Designing a minibinder against the transcriptional repressor MprA

The binder covers a mostly helical surface of MprA, where a patch of leucines and a phenylalanine lies between two groups of positively charged side chains. The binder itself is a helical miniprotein of 79 residues. None of these designs has been made or tested, so all structures and binding effects are computed predictions.

Target sequence: MSLAREIKKKRPFDCPEQEAALNLRRTAGIVLEQHDRLFKRHGISSPLYNILRILRGNDGGLPCSEIGSQMVTRVPDTTRLIDRLERLGFVLRERGESDRRVVTVKITSAGLELLASLERPVMDLHKQSLGHLSESELADLNRLLTKARSASDDAAS

Starting binder: SFSGLSRAERRRVVEAALAVARDDDIPDDVSDANAGRLIFLAAGGHEAVQDFFARFADRPEGPTDEDVEALFREVDANQ

Folding the sequences together gives this model.
Amino acid sequence: MSLAREIKKKRPFDCPEQEAALNLRRTAGIVLEQHDRLFKRHGISSPLYNILRILRGNDGGLPCSEIGSQMVTRVPDTTRLIDRLERLGFVLRERGESDRRVVTVKITSAGLELLASLERPVMDLHKQSLGHLSESELADLNRLLTKARSASDDAAS
Amino acid sequence: SFSGLSRAERRRVVEAALAVARDDDIPDDVSDANAGRLIFLAAGGHEAVQDFFARFADRPEGPTDEDVEALFREVDANQ
């Protein structure tokens, strides 16, 4: 079923770029809604989960600004989210030994336990969302999405 | 368990935990440790807590006091 049929469009798309952009918007919305439902049911939000994943992958911790740069979706106030995680006991802040102005954020053992509890449900969500695509279709999708994001970099060179 | 909490404290714990699920601000006067315990239960598969979050995370009015007390009865009974 095409996008035109799904949204009951009466006229052709203005250009293939328009159709692709609208398809991206619709597909991302559907996937994001599925993710939001899962995380809400488990008492956490998608941005908080993403921060914990980033910190697990960075054993020595990260400054707030670096955490924000690694997030899948840009958020306006990473500091607020980290404050929340700290108050809940899932992260902690440490000052650098060599430069006390440097504050790093690290995941706690409680945060790691939370991630371990979510591992199976999150894997199941990925399969529910995109598991009907073959490996080769997912590889093509990843390639095309990456190419689409890289056009502005190419234009700048 | 949550057996030492007053009704008012249980209400506040639930509001803090729902604020986390909604990505909203948490009021400063709320026990964050107890909100974290509810989150652990939901993440760990506690069905009553998961069902509570599924019902109320998107609702603007939120749970009634009776809904909150029923949740804590379920949580404390399964200790």

Target residues are always marked as such; all others belong to the binder. At the start, an acidic binder loop faces target R80, R84 and R87, helix 2 covers the hydrophobic patch around target F90, and helix 3 and the following loop meet target K40 to G43. Each variant is compared with the template, the best design so far.

What does A43Q do in helix 2, where the alanine rests against target L118?

Result: The modelled interaction gets much weaker, and the binder cannot be placed reliably. Glutamine may be too long and polar for this spot beside a leucine.

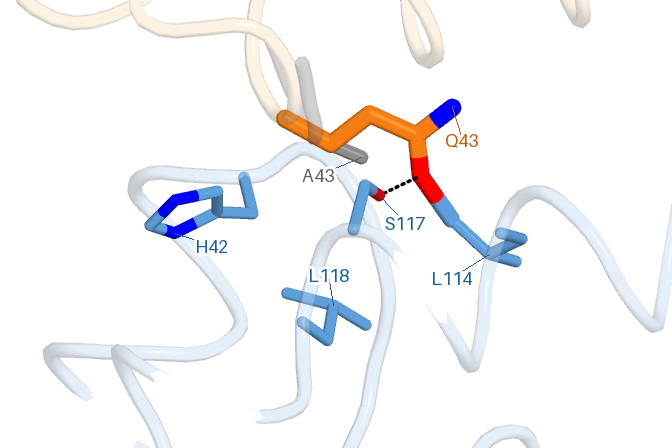
A43Q near target H42, L114, S117 and L118, with the old side chain gray, the new one orange and target residues blue. Each close-up shows one of several predicted models, with close polar atoms joined by dashes; some don't hold up in repeat predictions, and the text doesn't count them.

The backbone of loop residue P27 hydrogen-bonds to target R87. How does P27K fare?

Result: It is predicted to bind far more weakly, with no dependable docked position. Proline probably shapes the loop, and lysine also brings positive charge toward an arginine-rich surface.

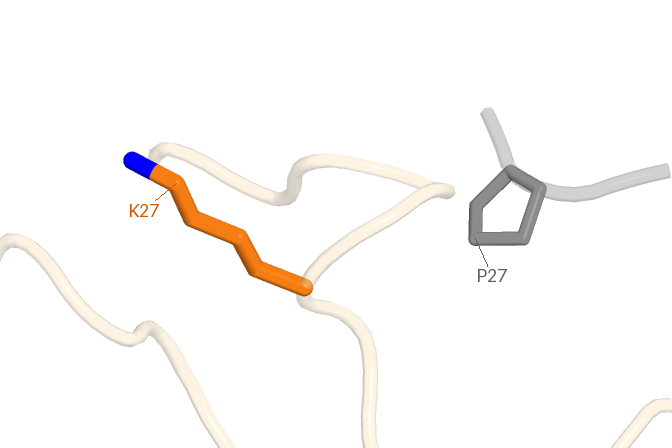
P27K laid onto the template's pose, with no target residue near enough to draw.

A21 in helix 1 lies against target G43. What happens with A21F?

Result: Predicted binding is about the same, and the template stays. The ring reaches target F39, K40 and I44, and D23 gains a backbone hydrogen bond to target R80. However, V20 leaves target R84 and P27 loses its bond to target R87, so gains and losses may cancel.

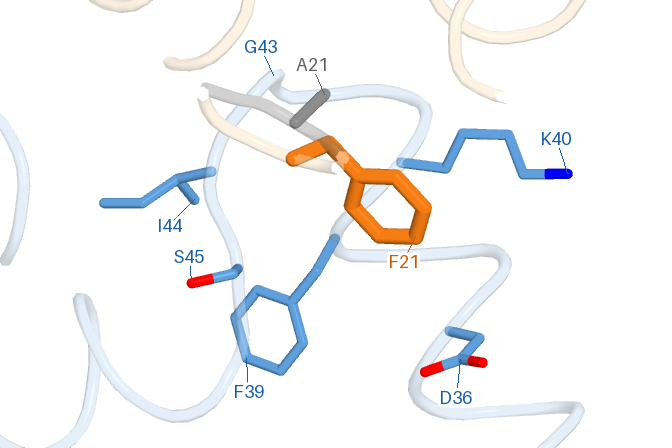
A21F among target D36, F39, K40, G43, I44 and S45.

What if A21L, at that same contact with target G43, is paired with Q50L, replacing a helix 3 glutamine that hydrogen-bonds to target R41 and H42?

Result: The pair is predicted to impair binding severely, leaving the complex uncertain. Leucine cannot make glutamine's side-chain hydrogen bonds, a plausible cause, although neither swap is tested alone.

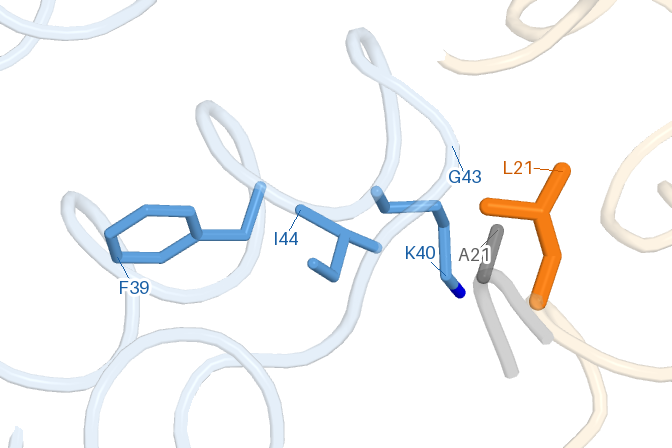
A21L beside target F39, K40, G43 and I44.

G44 in helix 2 only grazes target S117. What is the effect of G44E?

Result: The variant scores below the template in the model and has no clear placement. A charged side chain may be hard to accommodate where glycine has none.

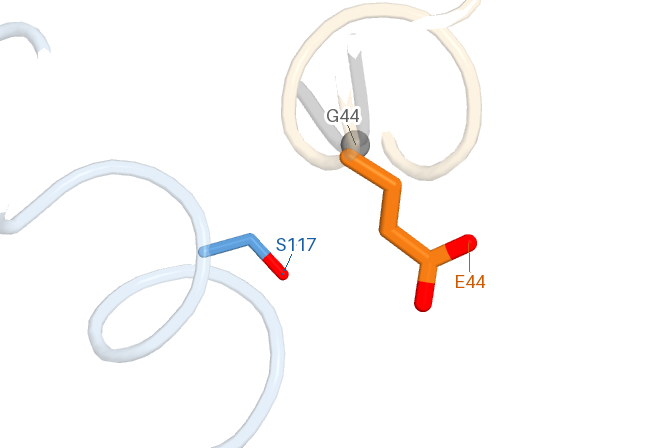
G44E next to target S117.

G36 in helix 2 lightly brushes target L88 and F90, while E69 in helix 4 has no lasting target contact. What do G36A and E69D do together?

Result: The modelled interaction gets much stronger, and both swaps enter the template. Contacts at the two positions hardly change. Elsewhere, I26 gains packing against target L88 and D23 a backbone hydrogen bond to target R84, while V20 loses target R84 and D23 its salt bridge to target R80. Alanine favors helices more than glycine does and may steady helix 2, but its share cannot be separated from that of E69D.

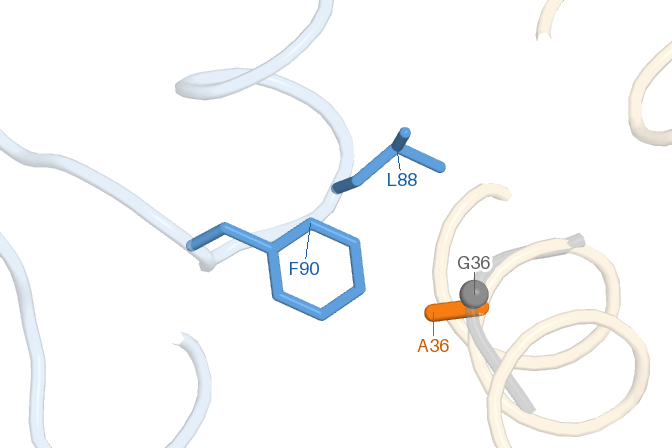
G36A facing target L88 and F90.

Loop residue I26 now nestles against target R84, R87 and L88, with a backbone hydrogen bond to target R87. D58, in a later loop, forms a salt bridge with target K40. How does I26K with D58S compare?

Result: Predicted binding is far weaker, and no trustworthy arrangement emerges. Lysine puts a positive charge among arginines, and serine gives up a salt bridge; either could be costly.

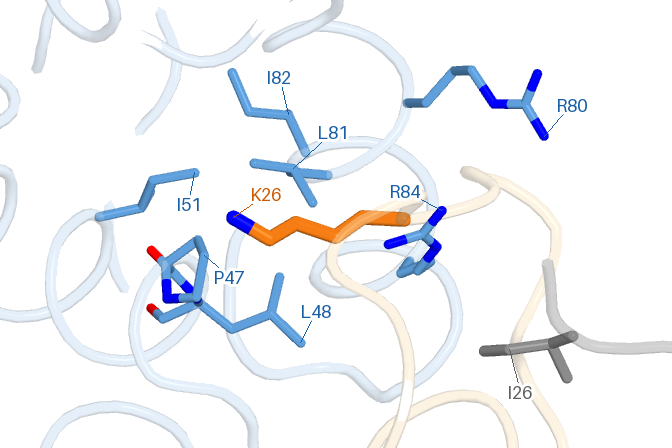
I26K laid onto the template's pose, near target P47, L48, R80, L81 and R84.

What about I26Q at that same loop contact, together with Q50D, where the glutamine touches target R41 and hydrogen-bonds to target H42?

Result: This variant scores far below the template, its modelled position unresolved. Position 26 loses a hydrophobic side chain, and aspartate may be too short to stand in for Q50.

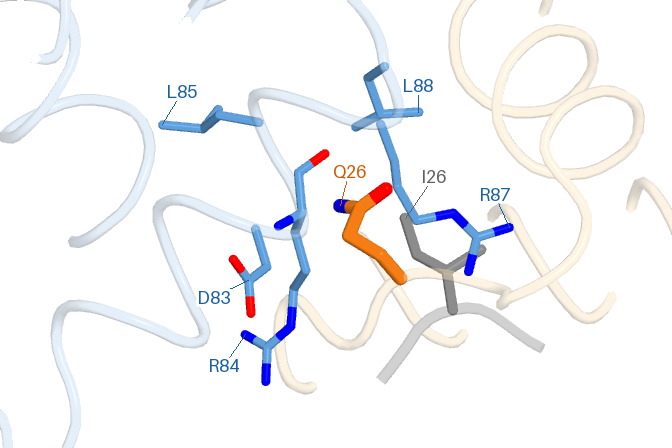
I26Q laid onto the template's pose, near target D83, R84, L85, R87 and L88.

Loop residue D23 hydrogen-bonds to target S45 and pairs with target R84. What follows from D23E combined with Q50F at the contact with target R41 and H42?

Result: The modelled interaction weakens sharply, and the docking is uncertain. Glutamate keeps the charge but may overshoot its partners, while phenylalanine lacks glutamine's hydrogen-bonding group.

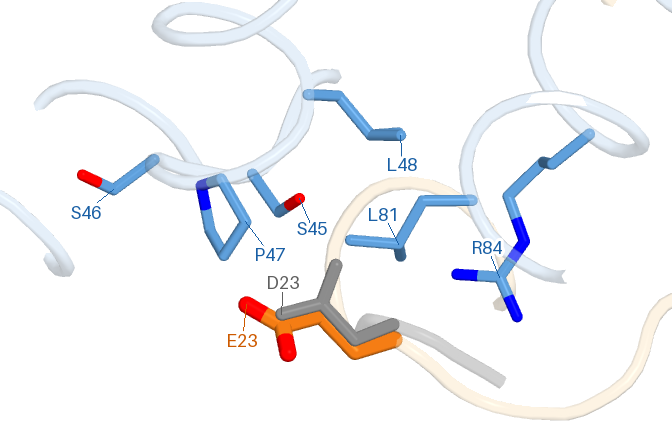
D23E near target S45, P47, L48, L81 and R84.

N34 in helix 2 makes no consistent contact with the target. What does N34H do?

Result: The variant is predicted to bind more tightly and becomes the template. H34 has no regular target partner either, so the contacts do not explain the gain.

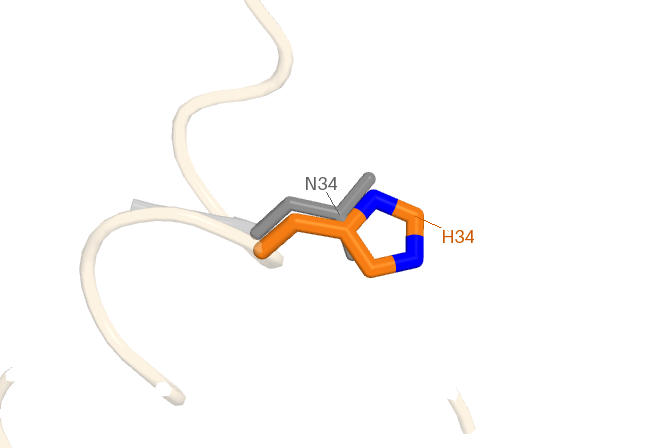
N34H, with no target residue near enough to draw.

In helix 3, Q50 meets target R41 and H42, and F53 lies over target R41 and G43. How do Q50V and F53Y fare together?

Result: They are predicted to impair binding greatly, with no settled fit. Valine removes a hydrogen-bonding group, and tyrosine adds a hydroxyl that may lack room.

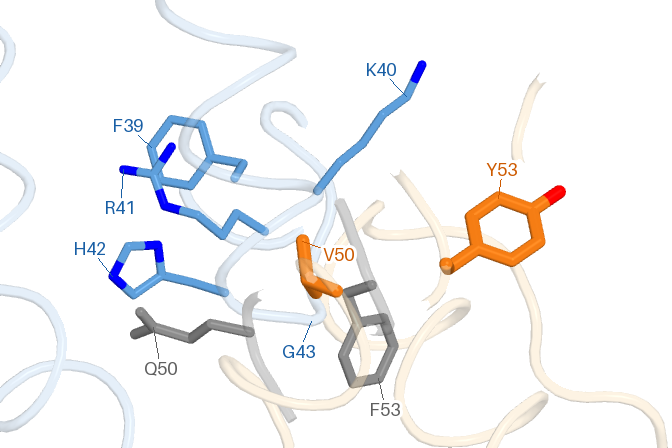
Q50V and F53Y laid onto the template's pose, beside target F39 through G43.

What happens when F53V alone replaces the ring covering target R41 and G43?

Result: Predicted binding falls steeply. Valine loses both contacts and only skims target K40, suggesting that hydrophobic character is insufficient without the ring's reach.

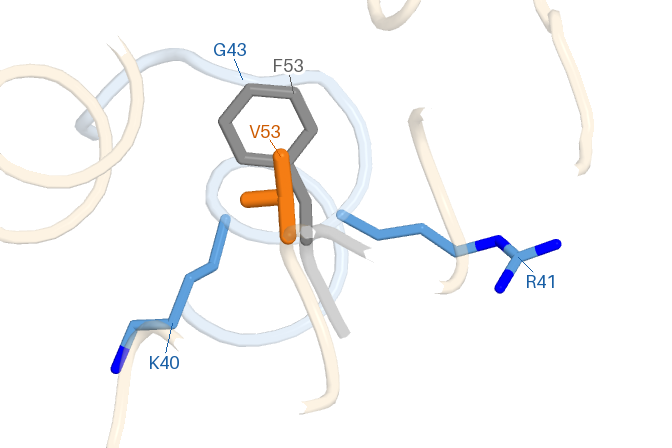
F53V with target K40, R41 and G43.

A42 in helix 2 sits against target H42. What is the effect of A42L?

Result: The modelled interaction becomes far weaker, and the binder finds no reliable seat. Leucine probably crowds a close approach between the two proteins.

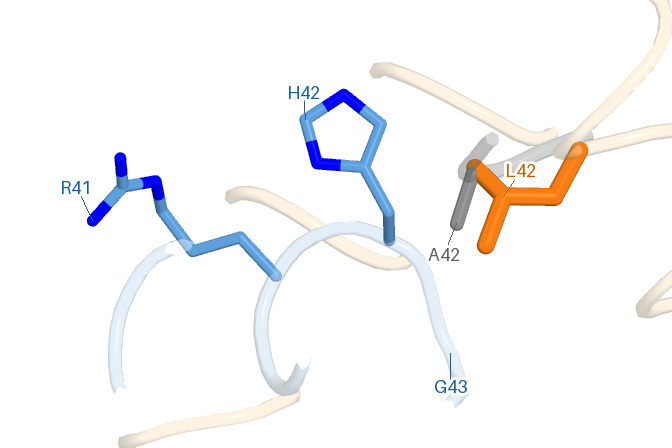
A42L beside target R41, H42 and G43.

Loop residue D28 forms a salt bridge with target R87. What if D28E accompanies F53D, which replaces the ring on target R41 and G43?

Result: The variant is predicted to bind much more weakly, with its placement in doubt. Given F53V, losing the ring could be enough, so the effect of D28E remains unknown.

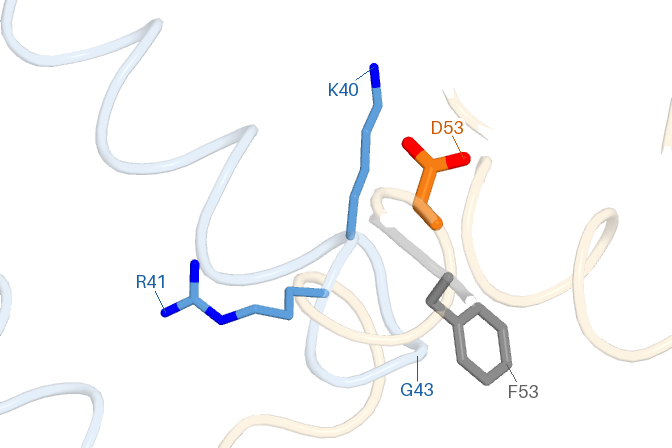
F53D laid onto the template's pose, near target K40, R41 and G43.

I39 in helix 2 contacts target G43, L88 and F90, and loop residue A57 touches target K40. How does I39M with A57V compare?

Result: In the model it scores far below the template. Methionine trades target G43 for target I44 and keeps the other partners, while valine still touches target K40. These modest contact changes do not readily explain so large a drop.

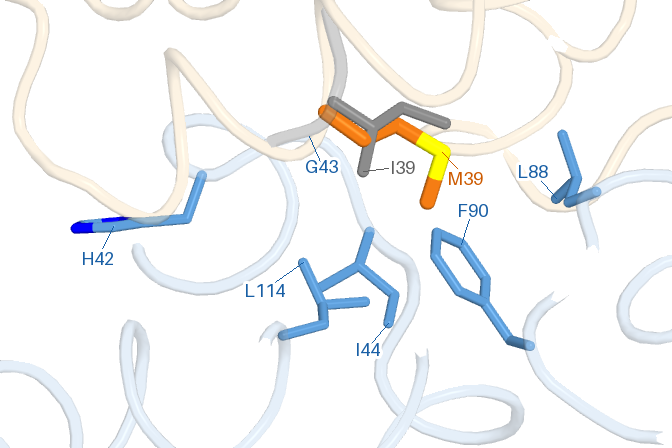
I39M among target G43, I44, L88, F90 and L114.

A43 rests on target L118, and D58 pairs with target K40. What do A43Y and D58Y do?

Result: Predicted binding is much weaker. Y43 spreads over target H42, I44, L114, S117 and L118, and Y58 touches target R37 and K40 without the salt bridge. Meanwhile D25 loses its salt bridge to target R84, I26 leaves target L88 and F40 leaves target E113. The bulky rings may gain local contacts by shifting the rest of the binder.

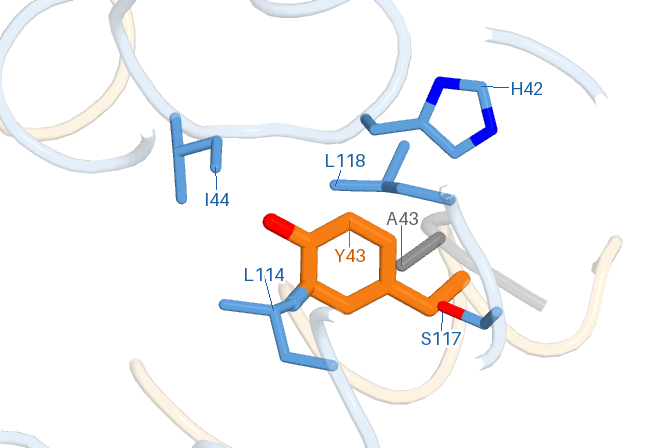
A43Y against target H42, I44, L114, S117 and L118.

F40 in helix 2 lies against target F90, A110, E113 and L114. What comes of F40R together with A57L, at the contact with target K40?

Result: The modelled interaction gets weaker. Arginine keeps only target F90, and leucine still meets target K40. A43 gains target L114, while D58 loses its packing against target K40. Reduced coverage of the hydrophobic patch is a likely cause, though A57L may contribute.

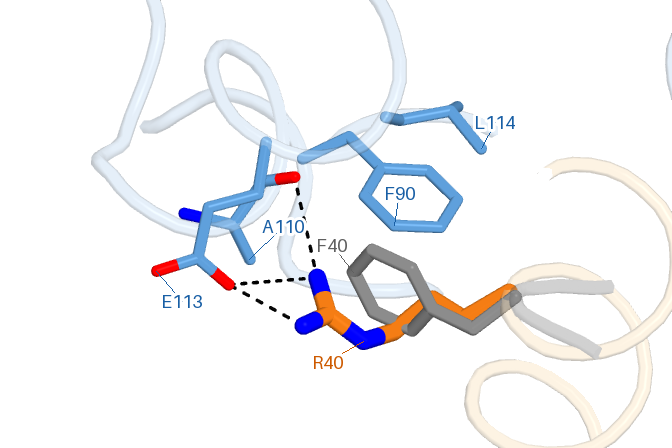
F40R with target F90, A110, E113 and L114.

What does A43G do, removing the methyl group that meets target L118?

Result: The swap is predicted to impair binding markedly. Glycine makes a backbone hydrogen bond to target S117, but the leucine contact goes, as does the packing of Q50 against target H42. Taken with the glutamine and tyrosine variants, this suggests that alanine offers a useful balance of small size, hydrophobic contact and helix stability.

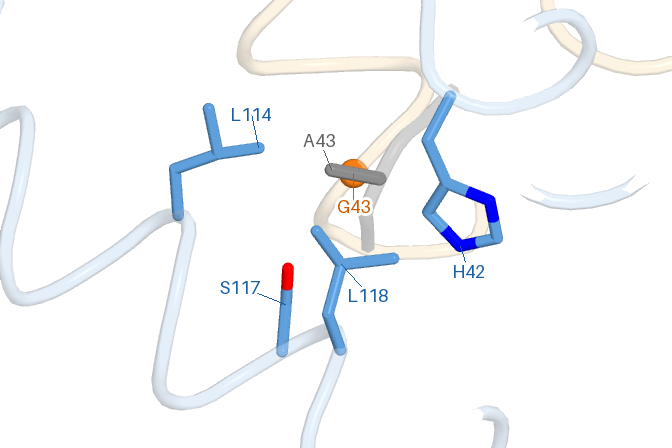
A43G near target H42, L114, S117 and L118.

The best design carries N34H, G36A and E69D, and is predicted to bind far more tightly than the start, with a confidently modelled interface.

Final binder: SFSGLSRAERRRVVEAALAVARDDDIPDDVSDAHAARLIFLAAGGHEAVQDFFARFADRPEGPTDEDVDALFREVDANQ

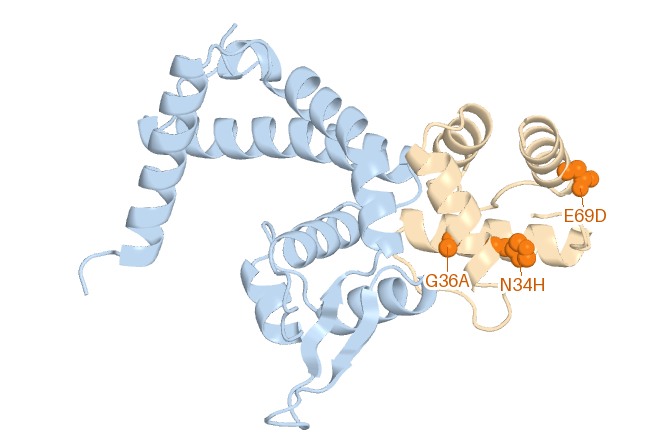
The final complex, with the target pale blue, the binder pale orange and side chains that differ from the start as orange spheres.

Against this surface of MprA, the predictions favor an acidic edge facing target R80, R84 and R87, supplied by D23, D25, D28 and D32, with hydrophobic I26 and rigid P27 in the loop. Over target L88, F90 and L114, they favor hydrophobic I39 and aromatic F40, followed by small alanines at 42 and 43 against target H42 and L118. Along target K40 to G43, they favor hydrogen-bonding Q50, the F53 ring and acidic D58. Single swaps support the choices at 27, 42, 43 and 53; the others rest on contacts or paired swaps.

The predictions argue against adding positive charge to the acidic loop, enlarging the close-fitting positions 42 to 44, or stripping away the side-chain contacts at 43 and 53. Extra contacts alone do not ensure better predicted binding. Here the computed gains come from swaps with little or no direct target contact, which leave the main interface side chains in place.